A binder for this site on an HTH gntR-type domain-containing protein has to cover nonpolar side chains while accommodating the charges around them. Valines, a leucine and a phenylalanine lie among arginines and acidic residues, and burying a charge without a partner is costly. All structures and binding effects described here were predicted by computer, and none was measured at the bench.

Target sequence: MTQTVQRGESLGAQVARVLRQRIVRGELAAGSRITEEALAEEFSVSRGPIRDALVQLSFEKLVEVQRPRGVYIVGLAPDDVDQLYSLRGALEQLALARAMRVEDDDRWAPMAAAVERMGAAADAGDHAAFVAADLEFHSQIYVLADHARLEGAWHQYLPTFAALLEVTINHDEDLHESSGDHVTLMRVMREGTPEAAAEVLAAHLDGARARMLSEISGRG

Starting minibinder of 85 residues: MDFEEALEAVYEQLEANEELMLERMAENHGITDPDYAKRPLSVLVQLYMVGYKTGGDVTEEELREFLADYGVSDELIEAVVDELR

The two are predicted to dock like this:
């Protein structure tokens, strides 16, 4: 089966992914100026893909066009991580409440498949596959919510949360505990009360936030 | 005219040329959804104008070609280039 143009990652998206990682890891210091020329040389691409990447990173507030002086790294401070996770918590709790009203078992199958992929990734020690499956699991909460504006908001932040998760997962460790946490969350969404599911989700996201904050301070 | 006034004047003409803008965003950047084209273009305009103003990243020719490609008038292009020089 041939992947279509939608499946292939553009050069701009590839550049954005690498730069996002460097920014989240603190390898590109906040306040540093960047230029298209230097990045184009480093990545061995033309300036077009670099501009595309900078557009995306600007939307994510990881870089900033400071008019009229240039393009600067914003970075992620501990307060930014707190704000990102509090926003996600609000969005995902709304999505979870709406998702729990879905009674059609077939609608839940993609989430179950993501849980299976997480388990397989944990067995294989495949961190990249784990991150992808983790994010797909959470994305399915928004799909089940049947709320286009909420799903749109999630997609705006998804690349940033992918980068945050990669930072924490790559320094772990046994992935089976995290895989099991997602099994538990899905079970409580399907079989538990709304209050129980909300509490499990809140603890899940707070754990992710705490791990990311620990990673940031551990680099200090 | 200062940098912010130049930027707003460019945005105004891009909005007036919405059909062309959508065509160019699809052609140049693969962004085909009209609901998602305007914000990326706004950032691109800023990158070109800042890149020209600060030197090195965007040449005068590149700025002129970018603005013309999106239907900005020759009169406004000249004013923008003169302001940012």
């Amino acid at each position: 089966m041939t992947q279509t143009v939608q499946r292939g990652e553009s050069l701009g998206a590839q550049v954005a992914r690498v730069l996002r990682q460097r920014i989240v890891r603190g390898e590109l210091a906040a306040g540093s100026r960047i230029t298209e020329e230097a990045l184009a040389e480093e990545f061995s691409v033309s300036r077009g893909p670099i501009r595309d990447a900078l557009v995306q990173l600007s939307f994510e507030k990881l870089v900033e066009v400071q008019r009229p002086r240039g393009v600067y790294i914003v970075g992620l401070a501990p307060d930014d991580v707190d704000q990102l996770y509090s926003l996600r918590g609000a969005l995902e709790q709304l999505a979870l409440a709406r998702a729990m009203r879905v009674e059609d078992d077939d609608r839940w199958a993609p989430m179950a498949a993501a849980v299976e992929r997480m388990g397989a990734a944990a067995d294989a020690g495949d961190h990249a596959a784990f991150v992808a499956a983790d994010l797909e699991f959470h994305s399915q909460i928004y799909v089940l919510a049947d709320h286009a504006r909420l799903e749109g908001a999630w997609h705006q932040y998804l690349p940033t949360f992918a980068a945050l998760l990669e930072v924490t997962i790559n320094h772990d460790e046994d992935l089976h505990e995290s895989s099991g946490d997602h099994v538990t969350l899905m079970r409580v969404m399907r079989e538990g009360t709304p209050e129980a599911a909300a509490e499990v989700l809140a603890a899940h996201l707070d754990g992710a936030r705490a791990r990311m904050l620990s990673e940031i301070s551990g680099r200090g | 005219m200062d940098f912010e006034e130049a930027l707003e004047a460019v945005y105004e003409q891009l909005e007036a040329n919405e059909e062309l803008m959508l065509e160019r965003m699809a052609e140049n950047h693969g962004i085909t959804d009209p609901d998602y084209a305007k914000r990326p273009l706004s950032v691109l305009v800023q990158l070109y104008m800042v890149g020209y103003k600060t030197g090195g990243d965007v040449t005068e020719e590149e700025l002129r070609e970018f603005l013309a490609d999106y239907g900005v008038s020759d009169e406004l292009i000249e004013a923008v280039v003169d302001e940012l020089r």

The binder's second helix supplied most of the starting interface, with V43, L44, L47 and V50 lying across a surface that included target L54, V55, F59 and V65. From the first helix, binder F3, E4 and L7 met target R67, while the binder's loop residue D57 reached the backbone of target E36 and E37. Each mutant was made from the running best, initially this design. Below, residues belong to the binder unless marked as the target's.

The first mutant, P40->Y + E78->Q, was strongly favored by the calculation. On the second helix, P40 had touched only target F59. Tyrosine kept that contact, extended over target V55 and hydrogen-bonded to target D52, which lost its bond to H29. Nearby, Y36 settled against target F59. A ring tipped with a hydroxyl plausibly suited this nonpolar patch with its acidic edge. Position 78, on the fourth helix, had no lasting contact before or after, so the tyrosine was the likelier cause, although it was not tested alone. Both changes entered the running best.

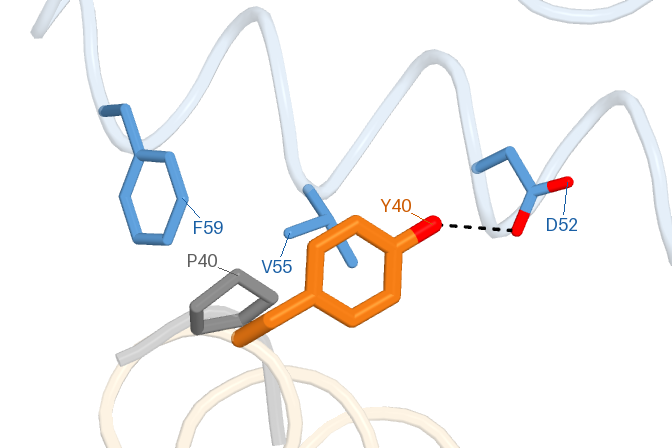
P40->Y beside target D52, V55 and F59, with the old side chain in gray, the new one in orange and target residues in blue. Each close-up shows one of several predicted models, with close polar atoms joined by dashes; the text follows the consensus of the predictions, so the two can differ.

F3->W + Y48->Q + V50->M was expected to hurt binding greatly. W3 and M50 kept the partners of the residues they replaced. Q48 still lay against target R51 but lacked the tyrosine's hydrogen bond, and the unchanged L47 lost touch with target L54 and V65. The larger residues may have lifted the second helix, though their effect could not be separated from the lost bond.

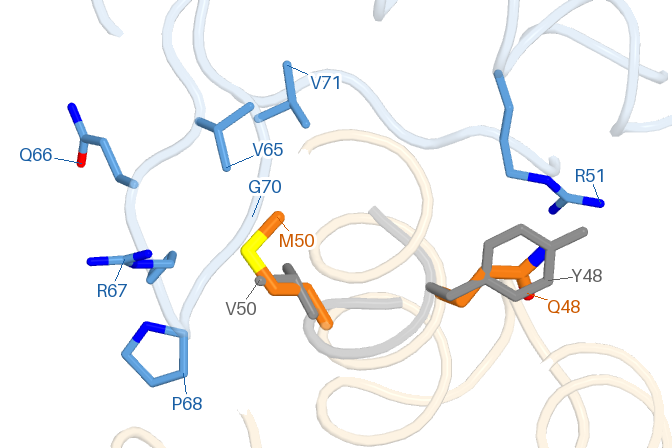
V50->M and Y48->Q with target R51, V65, R67, P68 and G70.

With L7->H + G56->E, predicted binding stayed about level. Histidine rested on target R67 as leucine had. In the loop, the backbone hydrogen bond from G56 to target R47 gave way to a salt bridge from E56 to target R33, and T54 left target R69. These gains and losses may have canceled, and neither change was kept.

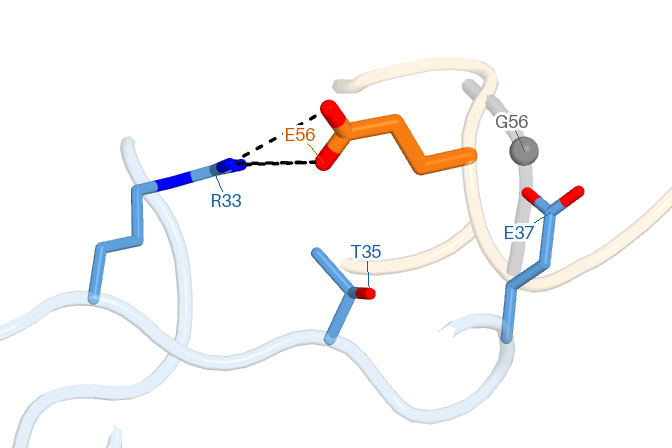
G56->E near target R33, T35 and E37.

The calculation strongly disfavored Y36->M + Q46->R. Y36 had leaned on target F59, while Q46, farther along the second helix, had touched target V65 and hydrogen-bonded to target R67. The mutant could not be placed reliably on the target, so its new contacts were unknown. Repulsion between R46 and target R67 was one possible cause, and loss of the aromatic ring at 36 was another.

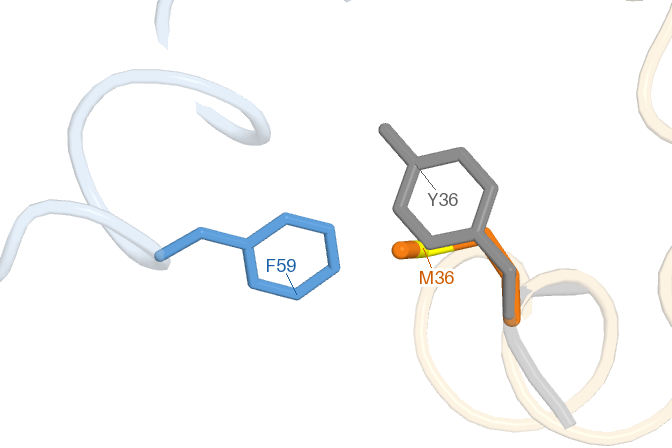
Y36->M beside target F59, overlaid on the earlier design's pose.

L47->V + E62->W was also heavily disfavored, and yielded no trustworthy complex. L47 had sat in the middle of the interface against target R51, L54 and V65, which a shorter valine might struggle to span. E62, on the third helix, had only grazed target R51, but tryptophan would replace a complementary charge with a bulky ring. Either change could have been responsible.

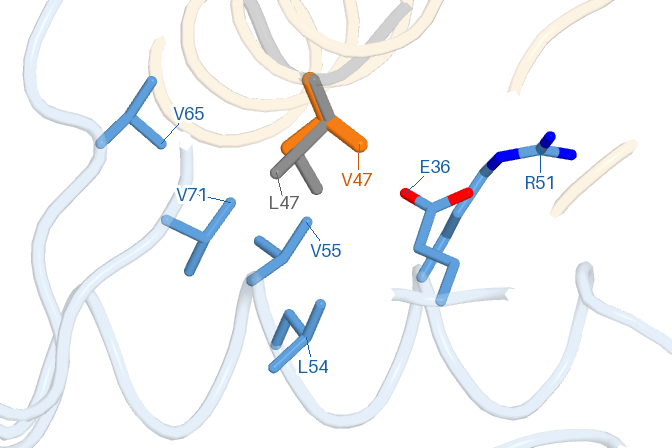
L47->V among target R51, L54, V55 and V65, superimposed on the earlier design's pose.

Y40->W + T54->D made little difference to the calculation. Tryptophan covered target D52, V55 and F59 without the tyrosine's hydrogen bond. T54 had hydrogen-bonded to target R33 and touched target R69, whereas aspartate formed a salt bridge with target R33. Position 40 seemed to accept another large aromatic, unless the new ion pair was masking a loss. The running best kept Y40 and T54.

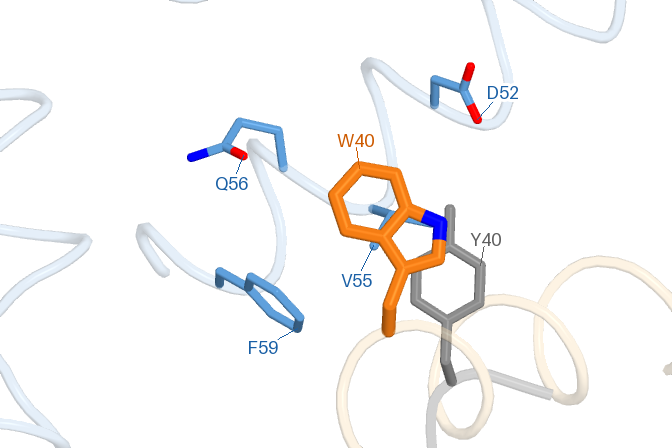
Y40->W with target D52, V55, Q56 and F59.

For Q46->F + V50->I + D57->G, the expected harm was large. No dependable binding geometry emerged, leaving only the old contacts as clues. Phenylalanine could not reproduce the hydrogen bond from Q46 to target R67, and isoleucine added bulk where V50 fitted against target V65, R67, P68 and G70. Glycine removed the D57 carboxylate, a group well suited to accepting hydrogen bonds from the backbone of target E36 and E37.

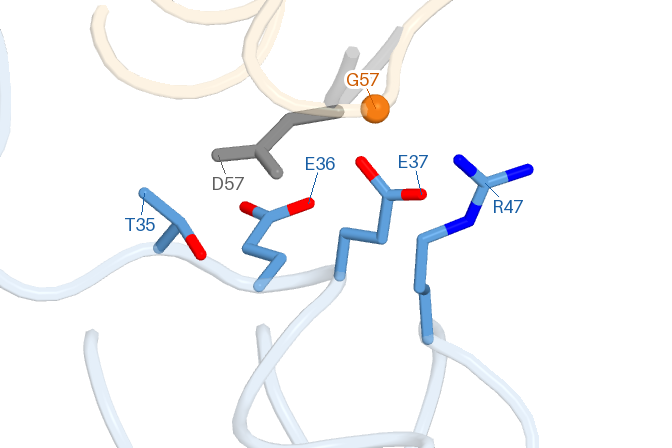
D57->G near target T35, E36, E37 and R47, drawn on the earlier design's pose.

F3->D + Y36->F + V50->I was strongly disfavored by the calculation. F3 had rested against target R67 and P68, but aspartate merely brushed the proline. F36 retained the contact with target F59. I50 kept target R67 and G70 while losing target V65 and P68, and L47 slipped away from target L54. A larger side chain can thus end up with fewer partners, perhaps because it no longer fits, although the missing ring at position 3 may also have mattered.

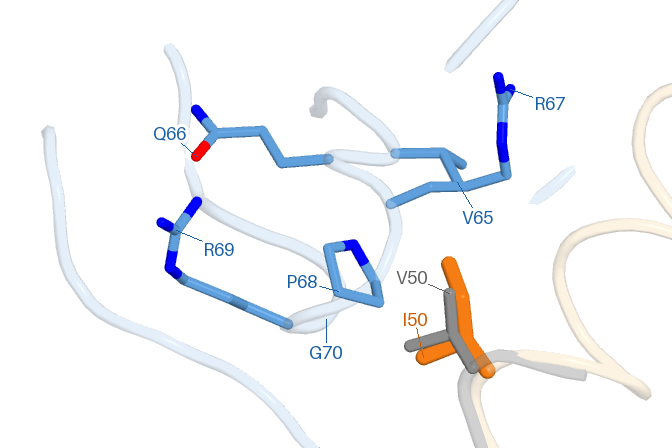
V50->I against the target stretch from V65 to G70.

The mutant F3->V + L7->Y + Y48->R was expected to hurt considerably. V3 had no stable contact with the target, while Y7 stayed on target R67. Position 48 exchanged its hydrogen bond to target R51 for a positive charge beside that same arginine, a probable source of repulsion. Contacts also loosened elsewhere, including that of V50 with target P68 and the backbone bond from D57 to target R51.

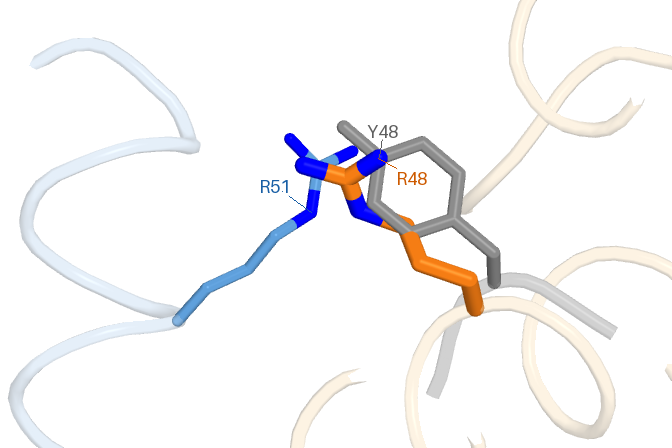
Y48->R next to target R51.

Y36->L + V58->F came out strongly disfavored, with no reliable bound arrangement. Leucine removed the ring that had met target F59. In the loop, V58 had only skimmed target R47 and R51, and phenylalanine might have crowded that region or disturbed the neighboring D57. The old contacts alone did not explain so large an effect.

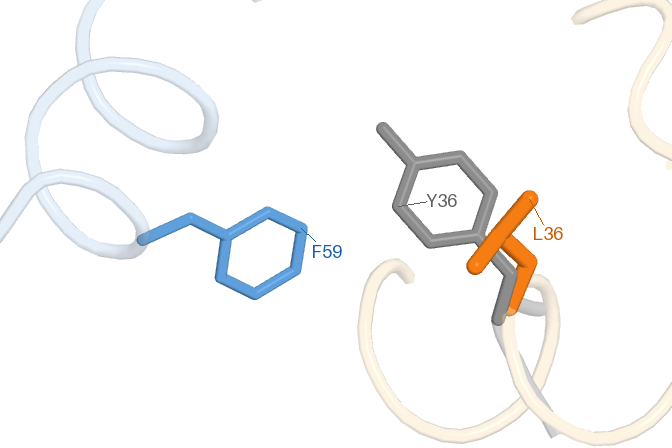
Y36->L and target F59, shown in the earlier design's pose.

The calculation favored V43->T + L47->I + T59->S. On the second helix, T43 kept the valine's contact with target V55 but gave up target F59. I47 held on to target R51 and L54 and traded target V65 for target V55. Loop position 59 made no persistent contact in either form. Elsewhere, L44 moved from target R51 to target V55, E62 gained a salt bridge with target R51, and D57 was no longer close to the like charge of target E37. A subtle reseating of the helix may have improved the charge pairing, but no single change could be credited. All three were carried into the new running best.

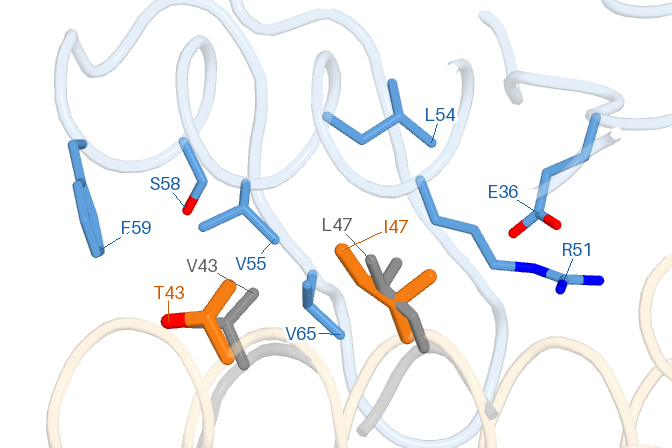
L47->I and V43->T with target R51, L54, V55, F59 and V65.

E4->K + Y36->S + D57->V was expected to do great harm to binding, and its position on the target remained uncertain. Lysine reversed the charge that had paired with target R67, and serine removed the ring beside target F59. Valine could replace neither the salt bridge that D57 now made with target R33 nor its side-chain hydrogen bonding. Several separate parts of the interface were probably weakened at once.

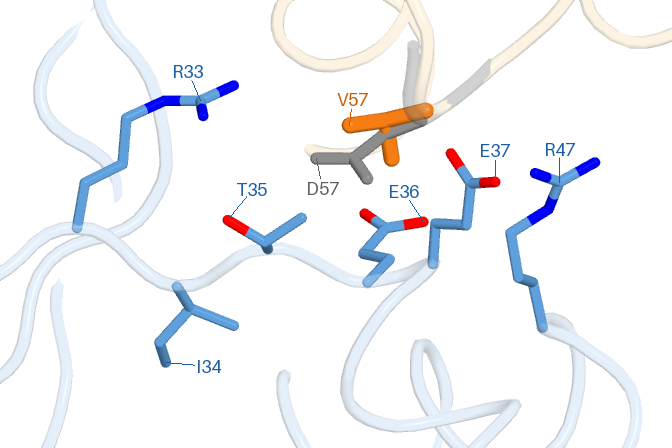
D57->V near target R33, T35, E36 and E37, overlaid on the earlier design's pose.

L7->D + Y48->T + V50->Q was sharply disfavored by the calculation, which offered no credible complex. Aspartate might seem a natural partner for target R67, but L7 had provided packing, and arginine has a nonpolar stem as well as a charged tip. Threonine was probably too short to mimic the bond from Y48 to target R51, and glutamine brought a polar amide to the spot beside target V65 and P68.

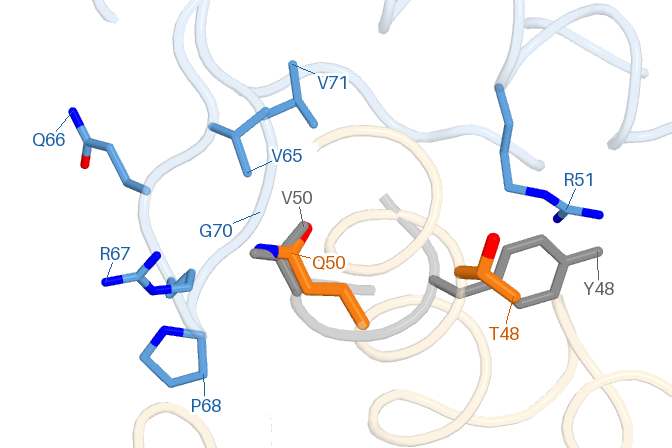
V50->Q and Y48->T with target R51, V65, R67 and P68, placed on the earlier design's pose.

R39->A + Y40->Q + V50->I was expected to hurt severely. R39 and Y40 had both covered target F59, and Y40 had also engaged target D52 and V55. The smaller replacements presumably left that patch more exposed, while isoleucine again enlarged position 50. With no reliable model of the bound mutant, these explanations remained conjecture.

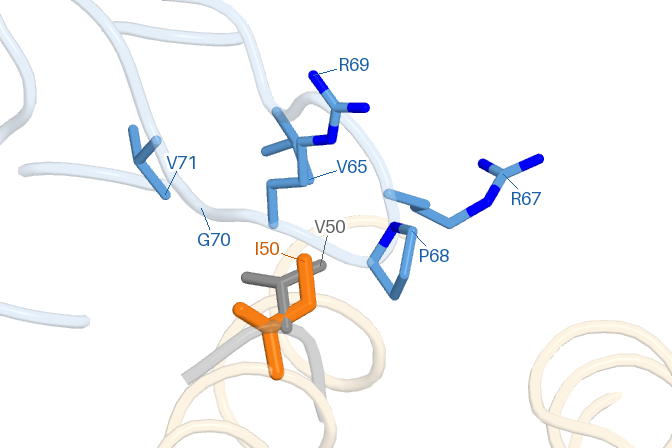
V50->I beside target V65, R67, P68 and G70.

The calculation disfavored Y48->Q + D57->G. This time Q48 preserved both the packing and the hydrogen bond with target R51. G57 kept the backbone bonds to target R47 and R51, but lost the salt bridge to target R33, the packing against target T35 and E36, and the bonds to the backbone of target E36 and E37. That pattern pointed to the missing aspartate side chain, without excluding a cost from the lost tyrosine ring. The running best was retained.

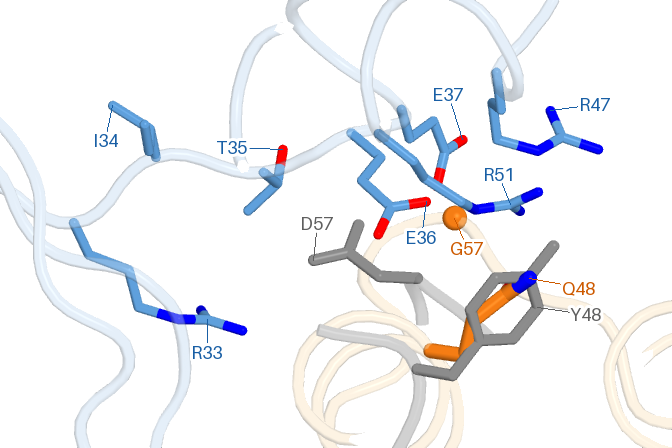
D57->G and Y48->Q with target R33, T35, E36, E37, R47 and R51.

The best design overall carried P40->Y + V43->T + L47->I + T59->S + E78->Q. It was strongly favored over the start, and its interface was predicted with confidence.

Final sequence: MDFEEALEAVYEQLEANEELMLERMAENHGITDPDYAKRYLSTLVQIYMVGYKTGGDVSEEELREFLADYGVSDELIQAVVDELR

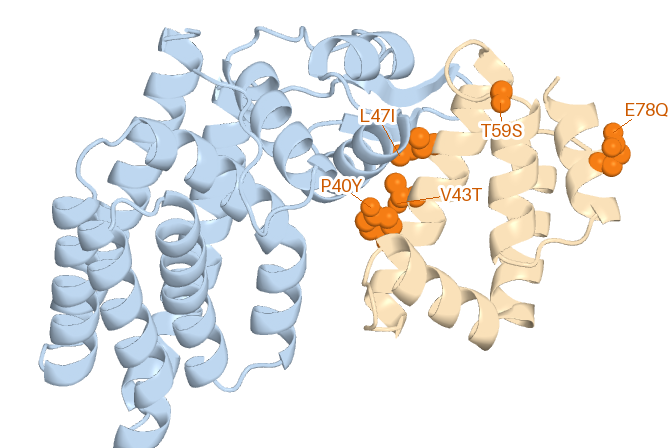
The whole final complex, with the target in pale blue, the binder in pale orange and side chains that differ from the start as orange spheres.

Against this target, the predictions favored a closely fitted helix with polar partners around its edges. They preferred a large aromatic at 40, over target V55 and F59, where tyrosine could also bond to target D52. The best combination placed threonine at 43, isoleucine at 47 against target L54 and V55, and a compact valine at 50 against target V65 and P68. Around that core, Y36 covered target F59, Y48 bonded to target R51, and F3, E4, L7 and Q46 gave target R67 packing, a counter-charge and a hydrogen bond. Acidic residues completed the interface, with D57 engaging target R33 and the nearby backbone, and E62 pairing with target R47 and R51.

The predictions argued against positive charges beside the target's arginines (at 4, 46 or 48), larger residues at 50, and the replacement of F3, Y36, Y48 or D57. Because every mutant combined changes, these warnings applied most firmly to the combinations tried, and only by inference to each position alone.